A tyrosine on one helix of barrier-to-autointegration factor, a small DNA-binding protein taken here from bdelloid rotifers, lay at the centre of the site a nanobody was designed to cover. Nothing was measured at the bench: every structure and outcome below came from a predictive model.

Target sequence: MSSTTSQKFRDFTSEPLKDKQLNEVPGLGPKLASNLEQSGITKAYELLGIYLTLLKNKEYFELWIRDNAGANRHQAKQCADSIDAFCSQFL

Starting nanobody: DVQLVESGGGSVQAGGSLRLSCAASGRTFSIWLMAWFRQAPGKEREFVVAISRRSGDTSYADSVKGRFTISVDNAKDTVYLQMNSLKPEDTAVYYCAALLKLGGGGVAENYWGLGTQVTVSS

This is the structural model for those sequences.
């Protein structure tokens, strides 16, 4: 099923980011969130910062999160799509 | 204080091939990801491909999959872009980019080369 129709995806992309935790980002389960936290990333807005540093490019970000957090390709795509859709809605 | 120098650009007929190189110098041990972007006249810079120096994993833009191949020679701090089956729409200035490691106490930085022109004529 498409990741863009999940409730988690709709929630993440339809409201302000505020201080949302990593586990509220589609594609980020407890293990991936823990890996990111060990590298010093604890909030969803920090991932947004990384995405912007990677020039708002989904494919570039997908490589980064696979390599940095051990995401599989599906998880990386879910995460990148949700952040990109958030940016399209609110930026 | 990383410098990137692209080479290998030039003119080629549609269907031809070119191989680009990007040599890194300076604090190259900090380079984590290397990428190619391109910019055609009047268009925004677009992603082409990236590779992790750590794992060798790659990410390609859909428009180049199956035609372009990135590789890295870590001993020479050099990344290559093999471009096959070139089309006029591949005409652009190709830029090498490097992302330095993001870590505790460090700031992720993007470094860019000056670019190399690729022209594909029909």
């Amino acid at each position: 099923m498409s990741s863009t129709t999940s409730q988690k995806f709709r929630d993440f992309t339809s409201e302000p980011l505020k201080d949302k935790q990593l586990n509220e980002v589609p594609g980020l389960g407890p293990k991936l969130a823990s890996n990111l936290e060990q590298s010093g990333i604890t909030k969803a807005y920090e991932l947004l910062g990384i995405y912007l540093t990677l020039l708002k490019n989904k494919e570039y970000f997908e490589l980064w999160i696979r390599d940095n957090a051990g995401a599989n390709r599906h998880q990386a795509k879910q995460c990148a799509d949700s952040i990109d859709a958030f940016c399209s809605q609110f930026l | 204080d990383v410098q990137l120098v692209e080479s290998g650009g030039g003119s080629v007929q549609a269907g031809g091939s070119l191989r680009l190189s990007c040599a890194a110098s300076g604090r190259t041990f900090s380079i984590w990801l290397m990428a190619w972007f391109r910019q055609a006249p009047g268009k925004e810079r677009e992603f082409v491909v990236a590779i992790s120096r750590r794992s060798g994993d790659t990410s390609y833009a859909d428009s180049v999959k199956g035609r372009f191949t990135i590789s890295v020679d870590n001993a020479k701090d050099t990344v290559y872009l093999q471009m096959n089956s070139l089309k006029p729409e591949d005409t652009a200035v190709y830029y090498c980019a490097a992302l330095l490691k993001l870590g505790g106490g460090g700031v992720a930085e993007n470094y860019w080369g000056l670019g190399t022109q690729v022209t594909v004529s029909s």

Residues are numbered straight along each chain, not by an antibody scheme. The tyrosine was the target's Y60, and it shared a largely hydrophobic surface with L54, L55, L63 and W64, bordered by the charged E59, R66, D67 and R73. The nanobody met this surface with its three CDR loops and part of its framework. A script chose the swaps, all in the nanobody, and each mutant was built on the running best and compared with it.

## A50H

The nanobody's A50, in CDR2, rested against the target's Y60. Histidine here made a far poorer predicted binder, and the swap was dropped. The model could not place this mutant with confidence, so there were no contacts to read, but a ring probably did not fit where a methyl group had.

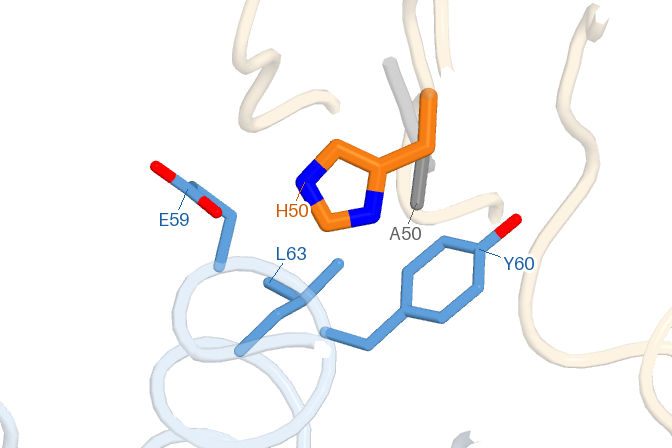
A50H beside target E59, Y60 and L63, with the old side chain in gray, the new one in orange and target residues in blue. Only one of the repeated predictions is pictured each time, with dashes for its possible hydrogen bonds; the text counts only contacts that most of the models share.

## S59D

S59 of CDR2 hydrogen-bonded to the backbone of the target's E59 and touched its L63. The aspartate mutant was a poorer predicted binder. It formed salt bridges with the target's R66 and R73, but sat near the like-charged E62 and gave up the serine's contacts. The nanobody's N110 also lost its bond to the target's T53. These costs seem to have outweighed the new charge pairs.

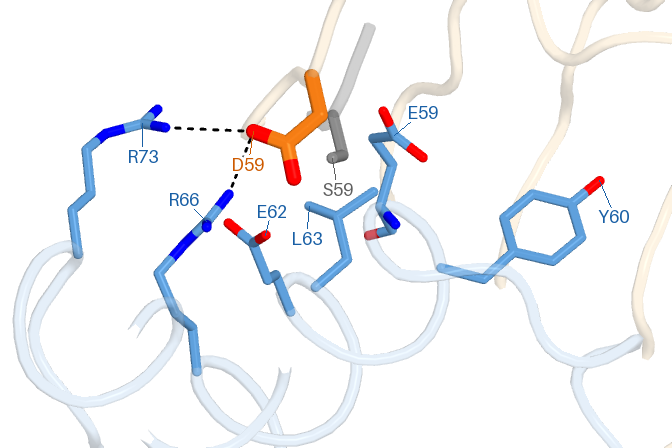
S59D with target E59, Y60, E62, L63, R66 and R73.

## S52R

Another CDR2 serine, S52, hydrogen-bonded to the target's D67. Swapping in arginine gave a much poorer predicted binder, with no reliable docking arrangement. Arginine complements aspartate in charge, but it may have been too long for a spot that serine already reached.

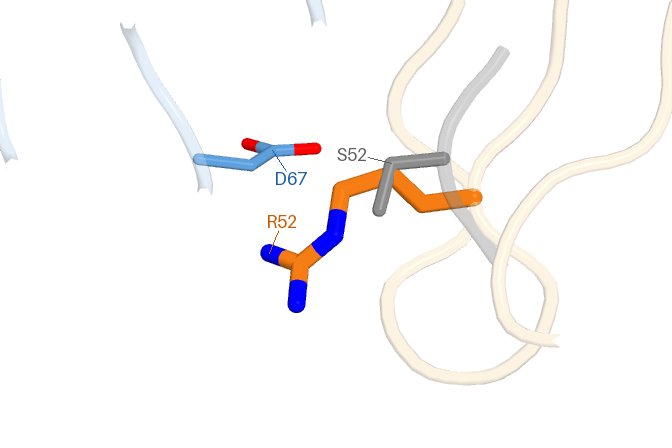
S52R and target D67.

## N110Q

In CDR3, N110 hydrogen-bonded to the backbone of the target's T53. With glutamine, the nanobody was a better predicted binder and became the running best. Q110 kept that bond while also touching and hydrogen-bonding to the target's Y60. The extra methylene probably let the same amide group reach further.

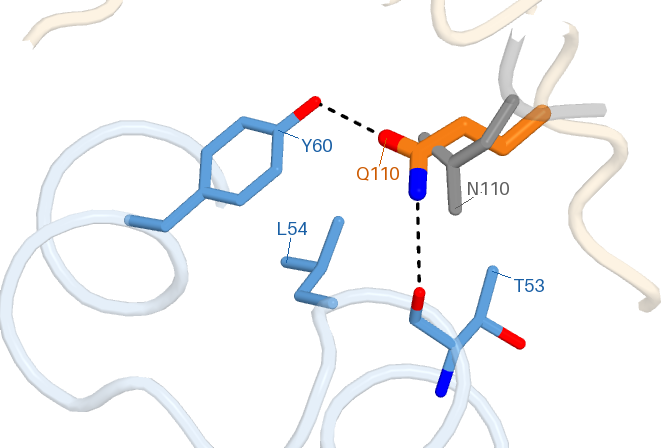
N110Q near target T53, L54 and Y60.

## S55T

S55 in CDR2 also offered a hydrogen bond to the target's D67. The threonine mutant was neither a better nor a poorer predicted binder to any clear degree, and serine stayed. T55 only grazed D67, which suggests that this particular bond contributed little.

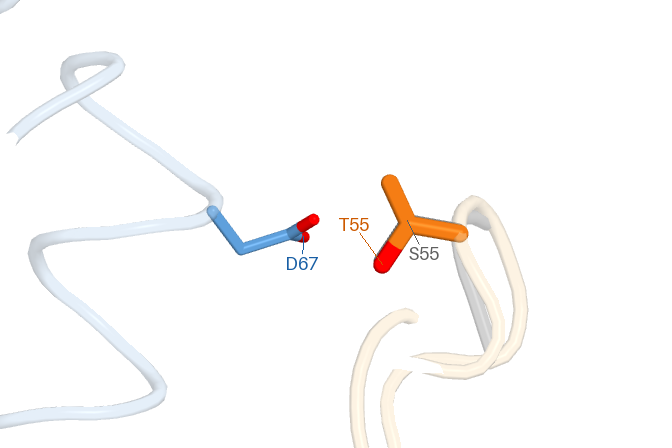
S55T and target D67.

## I51F+G106D

I51 of CDR2 just brushed the target's L63, while G106 of CDR3 hovered at the edge of its G40, I41, E46 and I50. Together the swaps produced a far poorer predicted binder. F51 gained nothing, D106 found no stable partner, and the nanobody's R54 lost a bond to the backbone of target D67. An aspartate may be unwelcome beside isoleucines and a glutamate, though the phenylalanine could also have disturbed the fold.

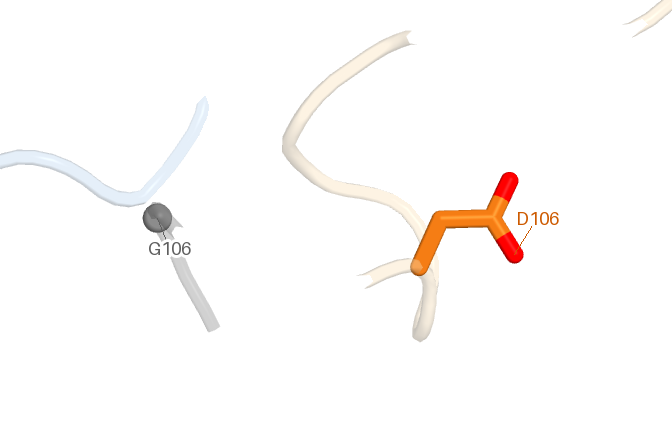
G106D, with the old binder laid onto the new pose and no target residue close enough to draw.

## D57M+T58V

In CDR2, D57 lay against the target's L63 and formed salt bridges with its R66 and R73, while the backbone of T58 bonded to R66. The double mutant was a poorer predicted binder. M57 touched L63 and R66 but could not pair with their neighbourhood's positive charges, V58 merely skimmed L63, and the nanobody's S59 lost its bond to target E59. Trading polar links for greasy contact probably suited this charged edge badly.

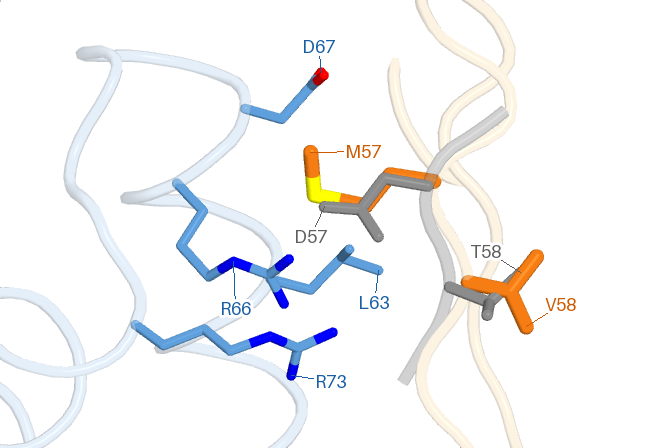
D57M+T58V with target L63, R66, D67 and R73.

## L99N

L99 in CDR3 leaned on the target's L54. Asparagine made the nanobody a poorer predicted binder, so the running best was unchanged. N99 hydrogen-bonded to the target's W64, and the nanobody's L102 settled against the same ring, but its S55 let go of target D67. The lost leucine-to-leucine contact may have been worth more than what replaced it.

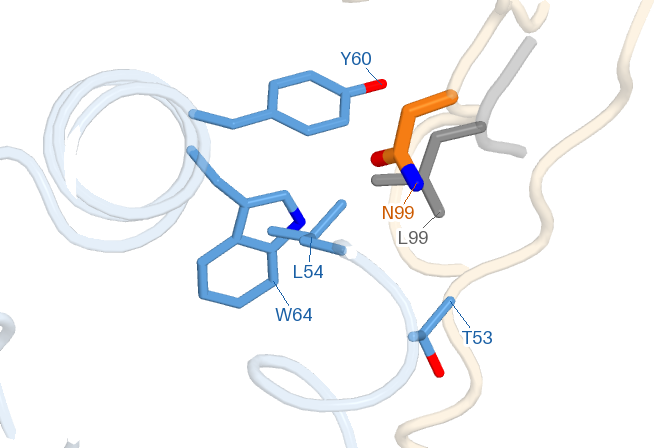
L99N among target T53, L54, Y60 and W64.

## L33F+L99N

This mutant paired the same swap at L99, the partner of target L54, with one at L33 of CDR1, which sat against the target's Y60, L63 and W64. It was a better predicted binder, and both swaps were carried forward.

F33 kept the leucine's partners and extended to the target's D67, while N99 now bonded to Y60. The nanobody's Q110 shifted from target Y60 to L55, its S59 left L63 and bonded to R66, and its G105 backbone bonded to W64. Since L99N alone had hurt, the phenylalanine made the difference, likely by filling the aromatic patch more fully. Whether it needed N99 was not tested.

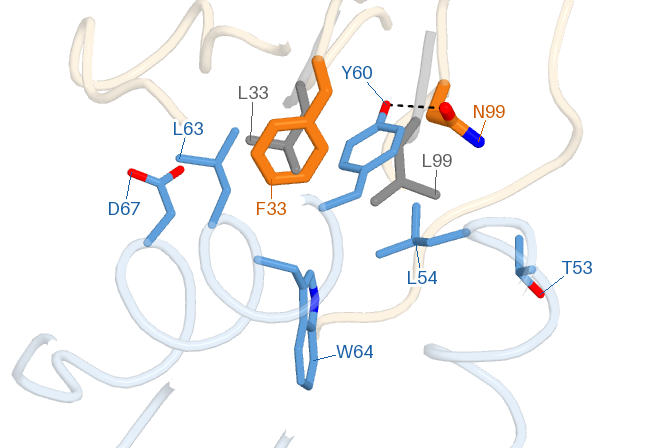
L33F+L99N with target T53, L54, Y60, L63, W64 and D67.

## G106F

G106 of CDR3 now made only glancing contact with the target's I50. A better predicted binder came from putting phenylalanine there, and it took over as the running best. The ring lay across the target's G40, I41 and E46. It seems to have covered surface that glycine left bare, without the charge that the earlier aspartate had brought.

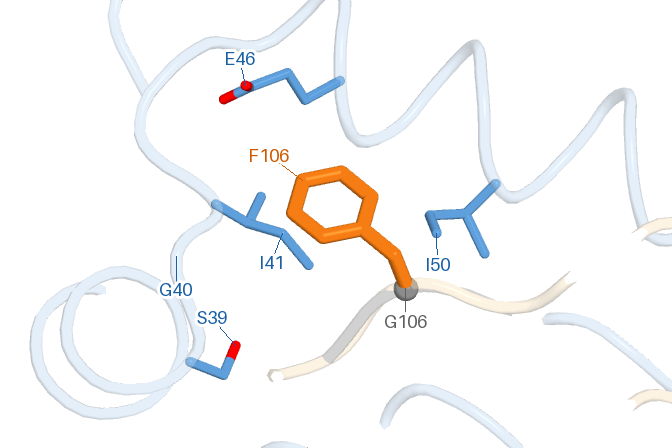
G106F beside target S39, G40, I41, E46 and I50.

## T58F+S59L

In CDR2, the T58 backbone bonded to the target's R66, and S59 bonded to both R66 and the backbone of E59. Replacing the pair yielded a much poorer predicted binder. F58 kept its backbone bond, but L59 could only rest against the target's E59 and E62, and the nanobody's D57 lost its salt bridge to R73. Removing the serine hydroxyl is a plausible cause, though the two swaps were not separated.

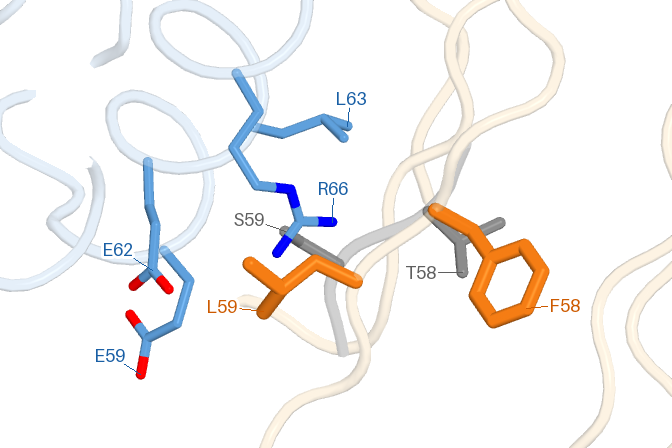
T58F+S59L with target E59, E62, L63 and R66.

## F33L

F33 in CDR1 spanned the target's Y60, L63, W64 and D67. Returning it to leucine left a far poorer predicted binder, so phenylalanine stayed. L33 reached only Y60 and L63, and the nanobody's V107 came away from target T53. This single swap supported the idea that the larger ring anchored the centre of the interface.

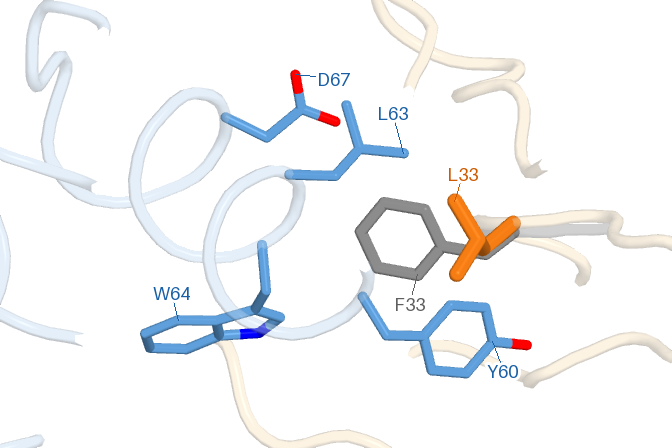
F33L against target Y60, L63, W64 and D67.

## R54Q+G105A

R54 of CDR2 bonded to the backbone of the target's D67, and the backbone of G105 in CDR3 bonded to its S39 and W64. This mutant was a poorer predicted binder. Yet Q54 still bonded to D67, and A105 kept the backbone bonds while adding contact with S39 and I41. The contacts do not explain the decline.

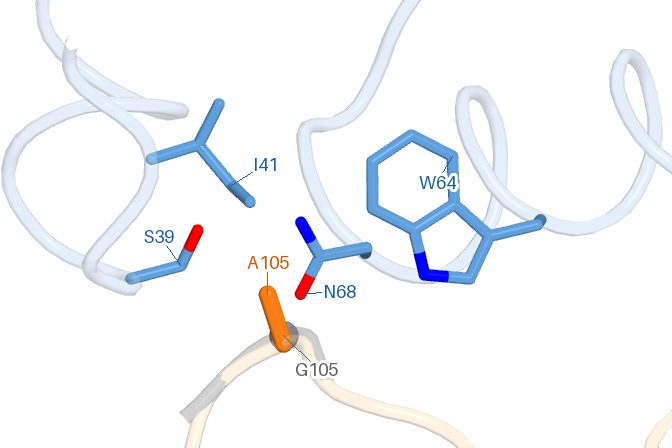
G105A with target S39, I41, W64 and N68.

## S52I

S52 of CDR2, still hydrogen-bonded to the target's D67, was swapped for isoleucine. The result was a poorer predicted binder. I52 pressed against the target's L63 and D67, while the nanobody's F33 and S55 lost hold of D67 and its A35 left Y60. As with arginine, extra bulk may have crowded the site, and isoleucine had no way to bond to the carboxylate.

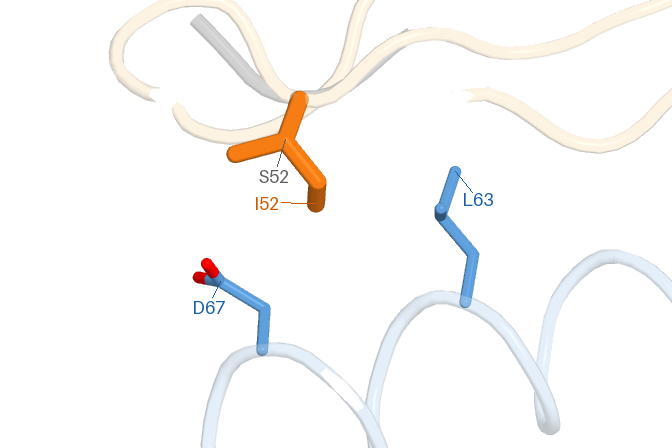
S52I beside target L63 and D67.

## W32L

W32 of CDR1 lay on the target's W64 and N68 and hydrogen-bonded to its D67. Leucine in its place gave a poorer predicted binder. L32 made only faint contact with D67, presumably because it had neither the broad face of tryptophan nor its hydrogen-bonding ring nitrogen.

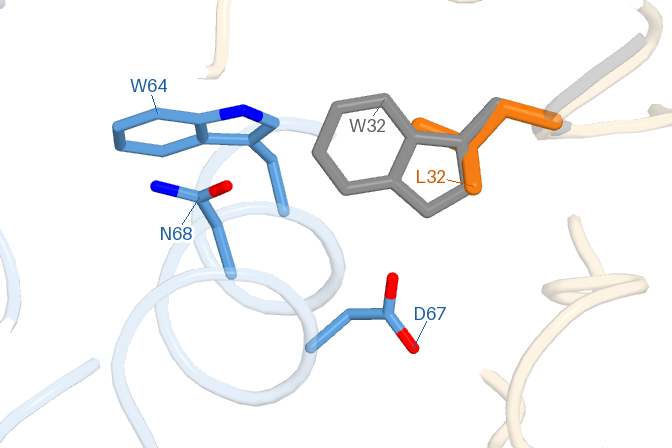
W32L near target W64, D67 and N68.

## S59W

Here S59 of CDR2, bonded to the target's R66 and E59 backbone, became tryptophan. The mutant was a far poorer predicted binder. W59 touched the target's E59 and L63 but made neither bond, and the nanobody's D57, T58 and F33 lost links to R73, R66 and D67 respectively. With aspartate and leucine also in poorer mutants, the position appeared to want a small, neutral hydroxyl.

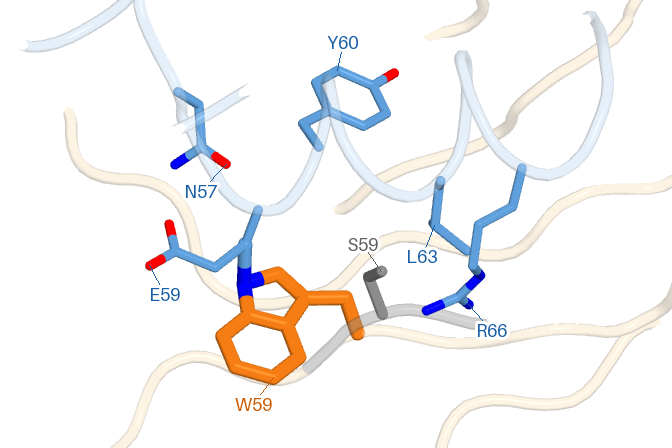
S59W with target N57, E59, Y60, L63 and R66.

## W32K

Lysine replaced W32, the CDR1 residue that covered the target's W64 and N68 and bonded to its D67. This too was a poorer predicted binder. K32 formed a salt bridge with D67 and a hydrogen bond with N68, but left W64, and the nanobody's G105 lost its bond to target S39. Leucine and lysine both gave up the contact with W64, which points to the aromatic surface as the important feature.

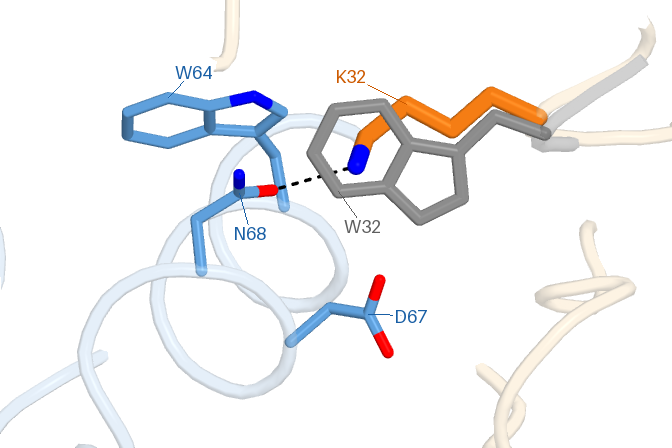
W32K near target W64, D67 and N68.

## F33S+A35F

In CDR1, F33 covered the target's Y60, L63, W64 and D67, and A35 touched Y60. Shrinking one and enlarging the other made a much poorer predicted binder. Both new residues met Y60, with S33 hydrogen-bonding to it, but neither reached F33's other partners. The framework's F37 also lost target Y60, and the nanobody's D57 drew near the like-charged D67. A ring at position 35 apparently could not stand in for one at 33.

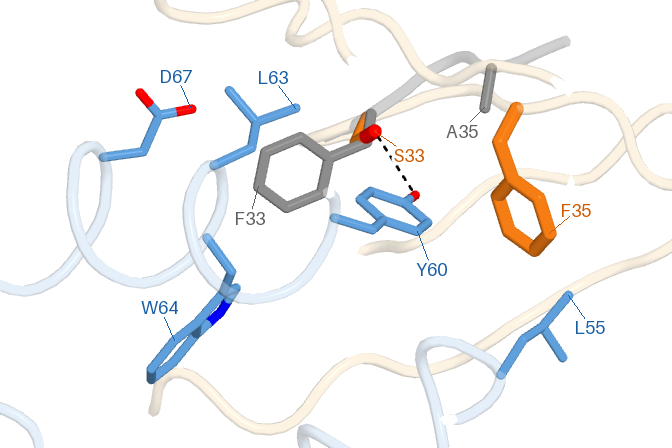
F33S+A35F with target L55, Y60, L63, W64 and D67.

## S52N+R54E

Both CDR2 residues bonded to the target's D67, with R54 holding its backbone. A poorer predicted binder emerged, and the swaps were not kept. N52 preserved a bond to D67, but E54 had no lasting contact, and the nanobody's F33 and S55 lost D67, as they had with S52I. Added bulk at 52, a negative charge at 54 near the target's aspartate, or both could be responsible.

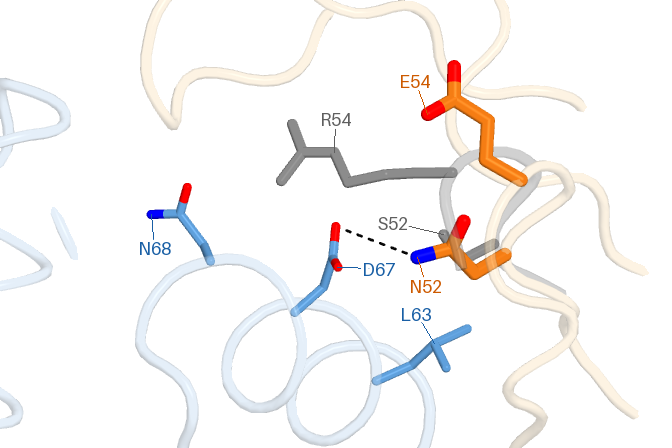
S52N+R54E with target L63, D67 and N68.

## What the target wants

The best design carried L33F+L99N+G106F+N110Q. It was a far better predicted binder than the starting nanobody, with a confidently modelled interface.

Final nanobody: DVQLVESGGGSVQAGGSLRLSCAASGRTFSIWFMAWFRQAPGKEREFVVAISRRSGDTSYADSVKGRFTISVDNAKDTVYLQMNSLKPEDTAVYYCAANLKLGGGFVAEQYWGLGTQVTVSS

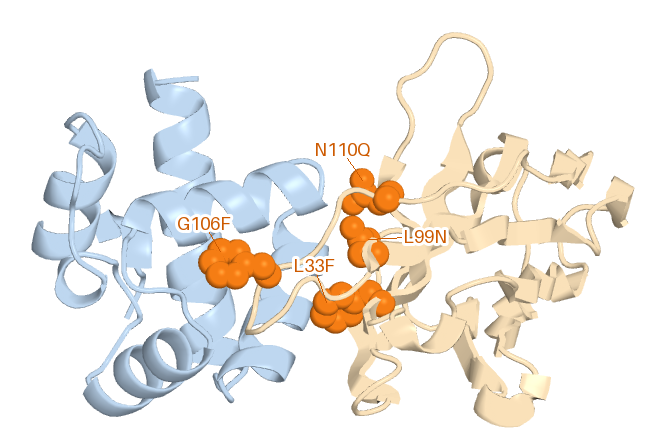
The final complex, with the target in pale blue, the binder in pale orange and side chains that differ from the start as orange spheres.

The predictions favored aromatic cover for the target's hydrophobic centre: the nanobody's F33 over Y60, L63 and W64, and its W32 against W64 and N68. Its small A35 and A50 also met Y60, flanked by the framework's F37 and F47, and mutants with rings at 35 or 50 fared badly. In CDR3, the model preferred phenylalanine at 106 against the target's G40, I41 and E46, and glutamine at 110 by T53. N99 was part of a gain only alongside F33.

At the charged rim, the predictions favored keeping CDR2's polar residues: S52 and R54 by the target's D67, D57 against R66 and R73, and S59 between E59 and R66. Position 55 tolerated serine or threonine. They argued against bulk at 52 and 59, against losing the rings at 32 and 33, and against adding charge just because an opposite charge lies nearby.